# A minibinder for a metal dependent phosphohydrolase from Eubacteriales

Target sequence: MNRDEAYEELKVRLYDKELLRHSLAVEAVMKEFAKYYDADIEMWGLAGLLHDIDSEKAAGDSQKHSLLAAQILENFDIDESIIYCIRAQNDYQKIPRKRKMDKVLYAANHLTKLITYCADRLPDKNISDVTAQTVIENITKSDVQGINFEHIKHYKELNITLLEFVEITLNAMQKAFDNLRI

Starting binder sequence: MDREIREELRRRLKRRGAFEDEDAEKLLEAIEAGDYEAFKEYFPDPAEYRAQKRLYEEVLRERRRR

This is the structural model for those sequences.
């Protein structure tokens, strides 16, 4: 399964434009972390792109989420390590995250949601105006529905600072969405 | 396991998911020994074990054909 095939399959299953935008954001973030770690950019990107493919089918059932994604993805020619990575996001699966790819997706997925939240609170909703300082302040001061801040704290397993983690994630999103302004 | 094969497998593991070197070595030891209990410490998933073992066997076949 190449990226174009994965994107078409995602569009068939995600009707909510915000869920699709989130999936595209996490793809961009995962690619930037793959570059940072000198890893397989396409593989990490696919993990990010596909991580929520079951979101509308799961319908808020946190025990089924990621498991339904794995069931969908088993029907395609996709690397088993991507499927494992997606399953490992769900704490109910209780499977270890030993690869940096697994750890990045686990933490950066929710940081991506927080950055989107920060952008939505701006008058123009322009992600280019979001600063790393604002994001860090919200990590320490906020309780936002749908964002698991405990996942974000797992950036510590990546041997990078909080500032580095936020800057890589934010810059990846800003680059991706500045080019897609709607 | 042949040193060249082990280095190729470690390189592929590192390139894909970016393992720490120590974890990659322990994972390779488990695969080489056929020791799923040791493998399970890292990936408690029989499908992942079979996939990694197939990769190992495929690399071994490639090296023998040279």
């Amino acid at each position: 399964m190449n990226r174009d095939e994965a994107y078409e399959e995602l569009k068939v299953r995600l009707y909510d434009k915000e869920l699709l935008r989130h999936s595209l954001a996490v793809e961009a973030v995962m690619k930037e972390f793959a570059k940072y770690y000198d890893a397989d950019i396409e593989m990490w990107g696919l993990a990010g792109l596909l991580h929520d493919i079951d979101s509308e089918k799961a319908a808020g059932d946190s025990q089924k989420h990621s498991l339904l994604a794995a069931q969908i993805l088993e029907n395609f020619d996709i690397d088993e390590s991507i499927i494992y990575c997606i399953r490992a996001q769900n704490d109910y699966q209780k499977i270890p995250r030993k690869r940096k790819m697994d750890k990045v997706l686990y933490a950066a997925n929710h940081l991506t949601k927080l950055i989107t939240y920060c952008a939505d609170r701006l008058p123009d909703k322009n992600i280019s105006d979001v600063t790393a300082q604002t994001v860090i302040e919200n990590i320490t001061k906020s309780d936002v529905q749908g964002i698991n801040f405990e996942h974000i704290k797992h950036y510590k397993e990546l041997n990078i600072t909080l500032l580095e983690f936020v800057e890589i994630t934010l810059n990846a999103m800003q680059k991706a969405f500045d080019n897609l302004r709607i | 396991m042949d040193r060249e094969i082990r280095e190729e497998l470690r390189r592929r593991l590192k390139r894909r998911g970016a393992f720490e070197d120590e974890d990659a070595e322990k994972l390779l030891e488990a695969i080489e020994a056929g020791d799923y209990e040791a493998f399970k410490e890292y990936f408690p998933d029989p499908a992942e074990y079979r996939a990694q073992k197939r990769l190992y066997e495929e690399v071994l076949r490639e090296r023998r054909r040279r």

All structures and binding outcomes described here were predicted by computation, and none was measured.

## The binder's first loop and third helix

The first trial changed alanine 18 to glycine and tyrosine 42 to leucine. Ala18, in the loop after helix 1, had rested against the target's Trp44 and Lys100, and Tyr42, in helix 3, against its Lys98. The modelled interaction got stronger, and this design became the template, the best so far and the basis for further mutations. Gly18 formed a backbone-to-backbone hydrogen bond with the target's Lys100, while Leu42 only grazed its Pro96 and Lys98. Glycine's flexibility may have let the backbones meet, though neither mutation was tested alone.

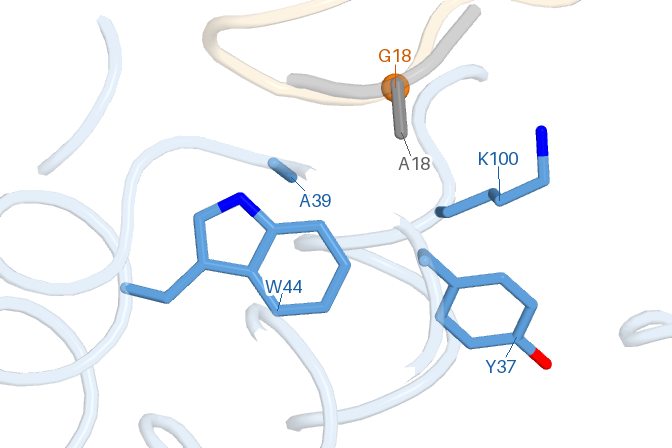
Alanine 18 to glycine near the target's Trp44 and Lys100, with the old side chain gray, the new one orange and target residues blue. These views use one predicted model apiece and draw its polar contacts as dashes; the text counts only contacts that most of the models share.

## Helix 4 and the target's Glu80 and Ser81

Trial 2 combined arginine 50 to isoleucine, alanine 51 to valine and glutamine 52 to glutamate in helix 4. Arg50 had formed a salt bridge with the target's Glu80, Ala51 had lain against the same residue, and Gln52 had brushed the target's Ser81 and Arg99. The variant underperformed in silico and could not be placed reliably on the target. Lost positive charge, added negative charge and extra bulk near Glu80 were all possible causes.

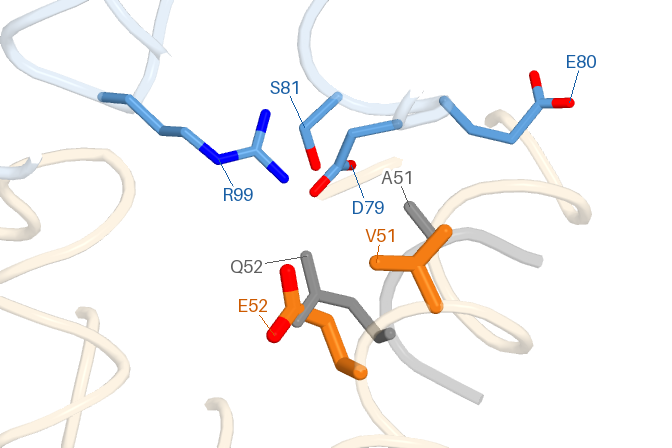
Alanine 51 to valine and glutamine 52 to glutamate, with the target's Asp79, Glu80, Ser81 and Arg99.

Trial 3 changed glutamate 48 to phenylalanine. This helix 4 residue had hydrogen-bonded to the target's Ser81, touched its Tyr84 and paired with its Arg99. The calculation favored the mutation, which entered the template. Phe48 nestled against all three residues and the target's Glu80, while the binder's Arg50 lost its salt bridge. A ring covering Tyr84 and the hydrocarbon stem of Arg99 was probably worth more than polar bonds that had to compete with water.

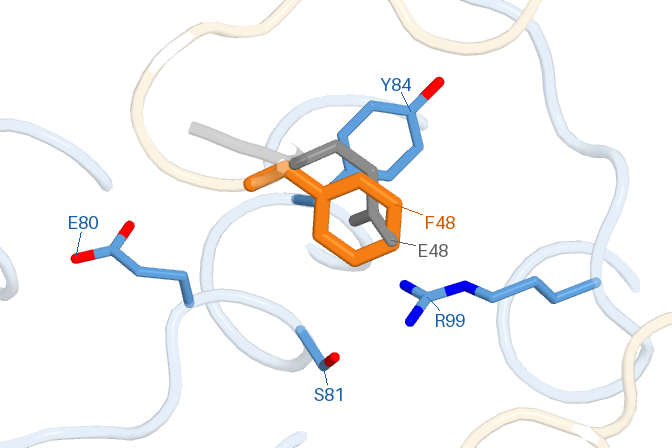
Glutamate 48 to phenylalanine among the target's Glu80, Ser81, Tyr84 and Arg99.

## The end of helix 1

In trial 4, arginine 16 went to glutamine. Arg16 had leaned on the target's Met43, made a backbone hydrogen bond to its Trp44 and formed a salt bridge with its Asp79. The modelled interaction was essentially unchanged, and the template stayed as it was. Gln16 kept the Met43 and Trp44 contacts and traded the salt bridge for contact with the target's Ser81, suggesting that the charge was dispensable.

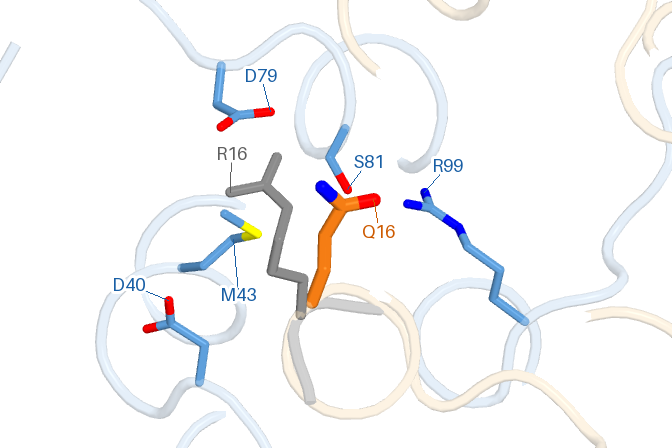
Arginine 16 to glutamine, with the target's Asp40, Met43, Asp79, Ser81 and Arg99.

## The surface around the target's Tyr84

Trial 5 changed phenylalanine 43 to arginine in the loop between helices 3 and 4, where the ring had sat against the target's Tyr84 and Lys98. The mutation was computed to be highly unfavorable, and no dependable binding arrangement emerged. It probably removed a nonpolar anchor while bringing positive charge to an already basic stretch of the target.

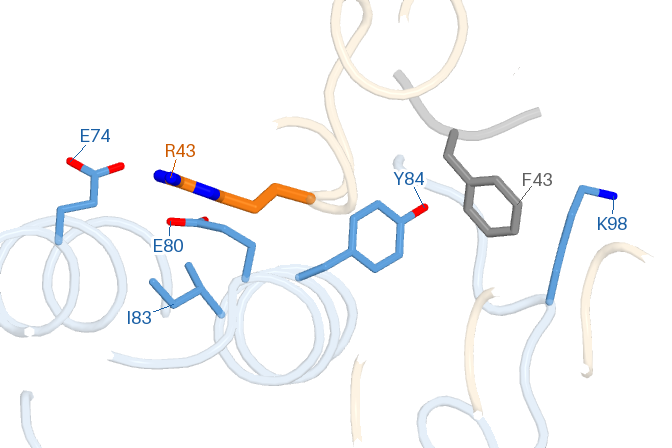
Phenylalanine 43 to arginine, laid onto the template's pose, with the target's Glu80, Ile83, Tyr84 and Lys98.

Trial 6 made three mutations: phenylalanine 43 to proline, alanine 47 to serine and phenylalanine 48 to tryptophan. Both rings had contacted the target's Tyr84 and nearby residues, whereas Ala47, in helix 4, had only skimmed its Glu80. The calculation strongly disfavored the set and left the binder's position uncertain. Replacing both rings may have dismantled the nonpolar center of the interface, but no single mutation could be blamed.

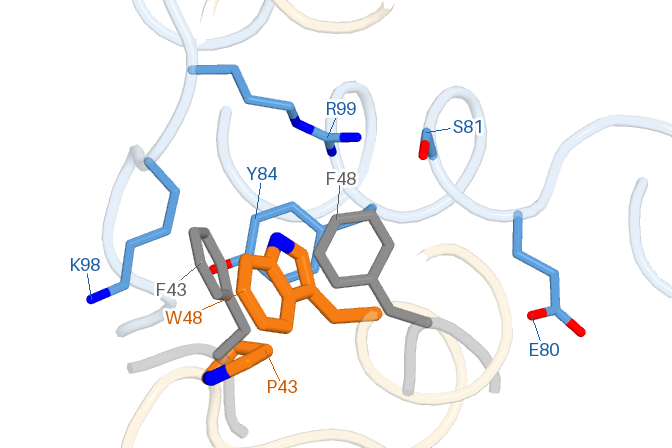
Phenylalanine 43 to proline and phenylalanine 48 to tryptophan, with the target's Glu80, Ser81, Tyr84, Lys98 and Arg99.

## Contacts with the target's Arg99 and its neighbors

Trial 7 changed phenylalanine 19 to methionine in the first loop, where Phe19 had lain against the target's Arg99. The variant outperformed the template in silico by a wide margin and replaced it. Met19 touched the same arginine, so the contacts did not explain the gain. A slender, flexible chain may simply have fitted there better than a rigid ring.

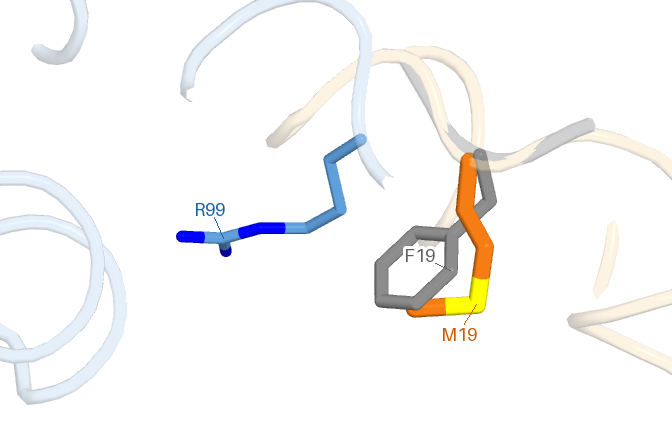
Phenylalanine 19 to methionine beside the target's Arg99.

Trial 8 brought together arginine 16 to lysine, aspartate 23 to glutamate and phenylalanine 48 to tryptophan. Arg16 had engaged the target's Met43, Trp44 and Asp79; Asp23, in helix 2, had grazed its Lys98; and Phe48 had met its Glu80, Ser81, Tyr84 and Arg99. The modelled interaction got much weaker. Lys16 and Glu23 preserved their predecessors' contacts, but Trp48 no longer lay against the target's Tyr84. The binder's Leu42 also left the target's Lys98, although its Arg54 gained a salt bridge to the target's Glu80. An ill-fitting tryptophan was the likeliest cause, but it was never tested alone.

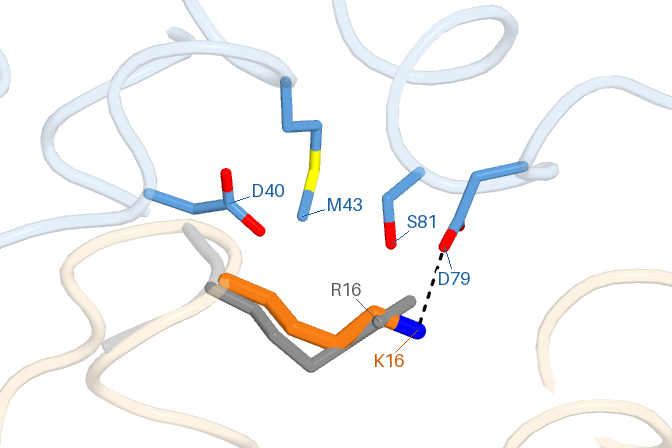
Arginine 16 to lysine, with the target's Asp40, Met43, Asp79 and Ser81.

## The far end of helix 4

In trial 9, leucine 60 went to arginine, at a position that had made no lasting contact with the target. The mutation was computed to be about neutral and was not kept. Arg60 also stayed clear of the target, which probably explained the result. Elsewhere, the binder's Arg15 gained a salt bridge and a hydrogen bond with the target's Asp38, to no evident benefit.

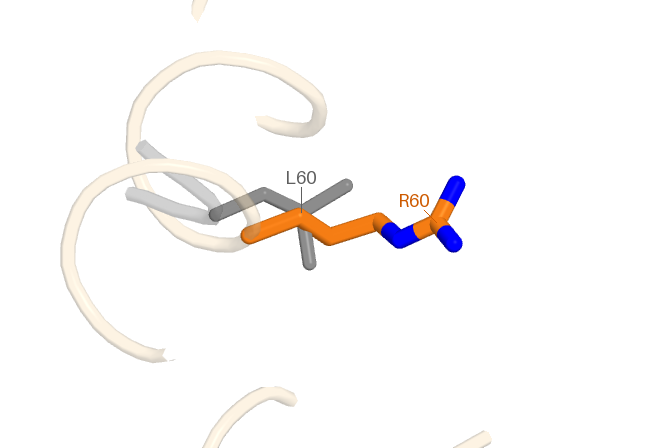
Leucine 60 to arginine, with no target residue close enough to be drawn.

## Position 19 in the first loop

Trial 10 changed methionine 19, which had rested on the target's Arg99, to tryptophan. The variant underperformed badly in silico. Trp19 still touched Arg99, but the binder's Leu42 lost the target's Lys98, and its Phe48 lost the target's Glu80. New polar bonds from the binder's Arg15 and Gln52 did not compensate. With both aromatic residues trailing methionine, a bulky ring here seemed to hinder the binder's seating.

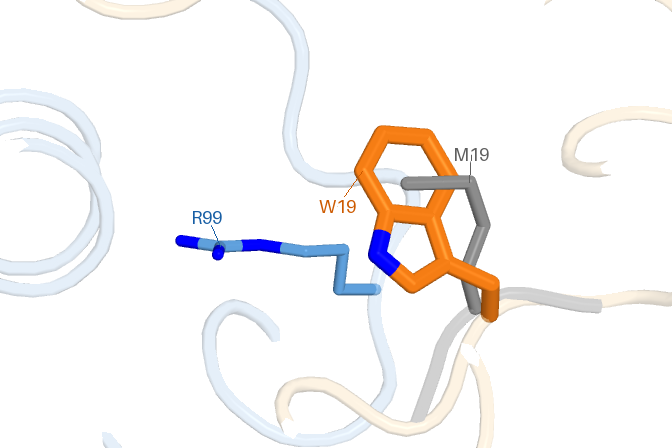
Methionine 19 to tryptophan beside the target's Arg99.

## Helices 1 and 4 near the target's Asp79 and Glu80

Trial 11 combined arginine 10 to lysine, arginine 16 to glutamine and alanine 51 to glycine. Arg10, in helix 1, had no persistent target partner, Arg16 had held the target's Met43, Trp44 and Asp79, and Ala51 had abutted its Glu80. The combination was computed to be favorable and became the template. Lys10 remained out of contact, and Gln16 again exchanged the target's Asp79 for its Ser81. Gly51 only brushed the target's Glu80, which lost contact with the binder's Phe48 and formed a salt bridge with its Arg54. Since Gln16 alone had been neutral on an earlier template, room made by Gly51 was a plausible but unproven explanation.

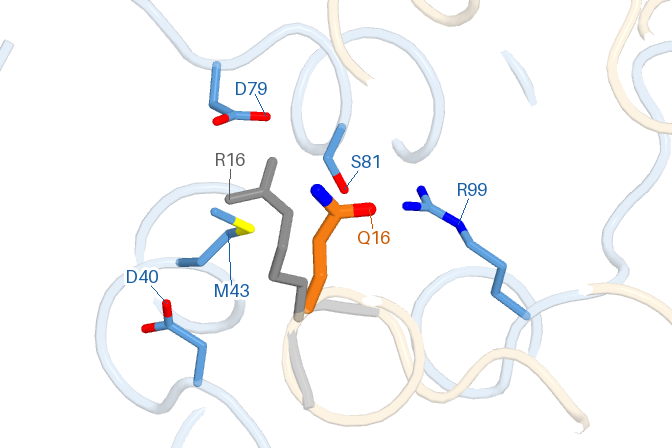
Arginine 16 to glutamine near the target's Asp40, Met43, Asp79, Ser81 and Arg99.

Trial 12 returned phenylalanine 48 to glutamate and glycine 51 to alanine. Phe48 had covered the target's Ser81, Tyr84 and Arg99, while Gly51 had made slight contact with its Glu80. The modelled interaction got far weaker. Glu48 regained its polar bonds to Ser81 and Arg99 but missed Tyr84. Ala51 pressed on Glu80 again, and that residue's salt bridge with the binder's Arg54 disappeared. Trial 3 suggested that losing the ring accounted for at least part of the decline.

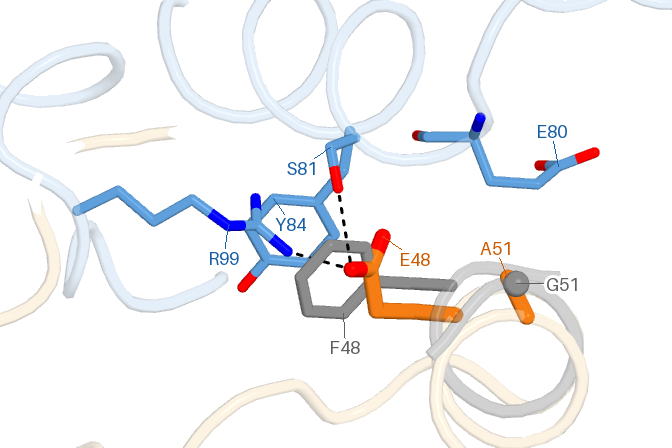
Phenylalanine 48 to glutamate and glycine 51 to alanine, with the target's Glu80, Ser81, Tyr84 and Arg99.

## The loop between helices 3 and 4

Trial 13 changed phenylalanine 43 to leucine. In this template, the ring had spanned the target's Tyr84, Lys98 and Arg99. The mutation was heavily disfavored by the calculation. Leu43 kept Tyr84 and Arg99 but fell short of Lys98, and new contacts from the binder's Gly18, Pro44 and Phe48 did not make up the loss. Together with the arginine result, this implied that the site needed a broad, flat ring as well as nonpolar character.

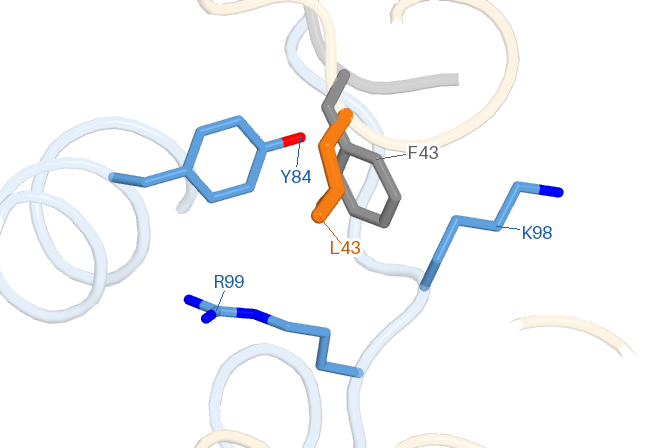
Phenylalanine 43 to leucine, with the target's Tyr84, Lys98 and Arg99.

## Charged residues around the rim

In trial 14, arginine 15, in helix 1, went to tryptophan. Arg15 had touched the target's Ala39 and shared a backbone-to-backbone hydrogen bond with its Asp40. The variant performed about as well as the template in silico and was not adopted. Trp15 kept both interactions and also lay against Asp40, suggesting that the backbone mattered more here than the side chain.

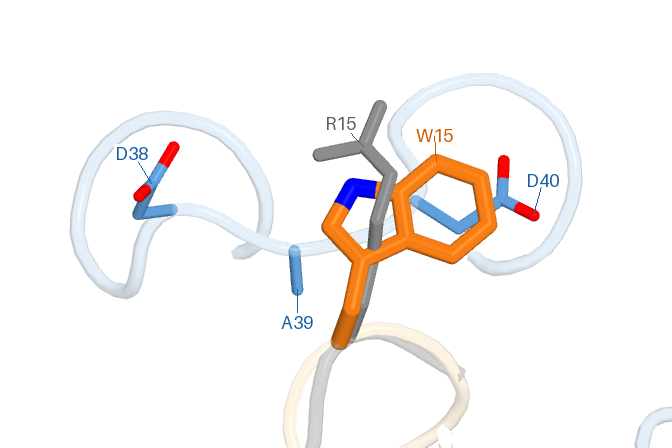
Arginine 15 to tryptophan beside the target's Asp38, Ala39 and Asp40.

Trial 15 combined arginine 15 to glutamate, glutamate 20 to leucine and arginine 54 to asparagine. Arg15 had contacted the target's Ala39 and Asp40, while Glu20, in the first loop, and Arg54, in helix 4, had formed salt bridges with its Lys100 and Glu80, respectively. The set was computed to be very unfavorable, and the complex could not be modelled with confidence. Removing both bridges and placing an acid near the target's Asp38 and Asp40 could each have contributed.

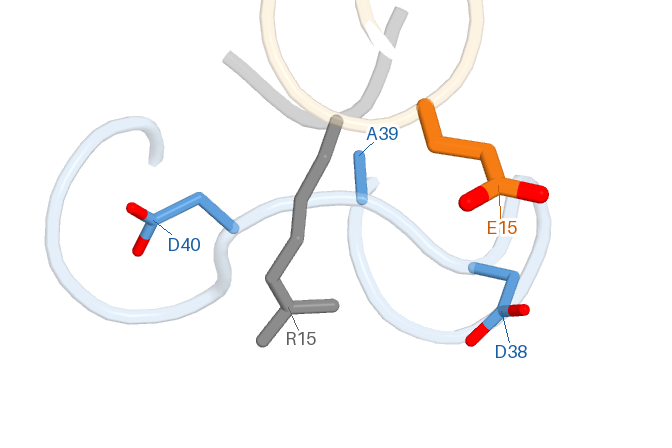
Arginine 15 to glutamate beside the target's Asp38, Ala39 and Asp40.

## The whole interface

The best design was the template from trial 11, carrying Lys10, Gln16, Gly18, Met19, Leu42, Phe48 and Gly51. It far outperformed the starting binder in silico, and its interface was predicted with confidence.

Final binder sequence: MDREIREELKRRLKRQGGMEDEDAEKLLEAIEAGDYEAFKELFPDPAFYRGQKRLYEEVLRERRRR

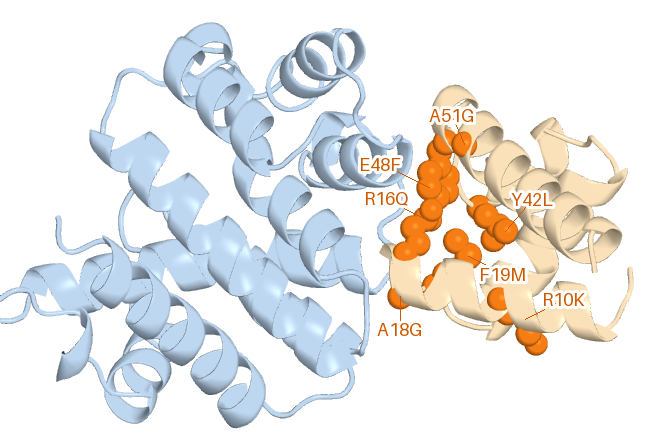
The final complex, with the target pale blue, the binder pale orange and side chains that differ from the start as orange spheres.

The predictions favored phenylalanine at binder positions 43 and 48, against the target's Tyr84 and Arg99, with Phe43 also reaching its Lys98, and a flexible methionine at 19 beside Arg99. Binder residues 15 to 18 supplied backbone hydrogen bonds to the target's Asp40, Trp44, Lys100 and Met101. Position 15 tolerated tryptophan and 16 glutamine, while glycines at 18 and 51 were favored only as parts of combinations. The binder's Glu20, Asp45 and Arg54 complemented the target's Lys100, Arg87 and Glu80, though none was tested alone.

The calculations argued against aromatic bulk at binder position 19, leucine or arginine at 43, and glutamate at 48. Less certainly, they also disfavored tryptophan at 48 and removing or reversing several rim charges at once.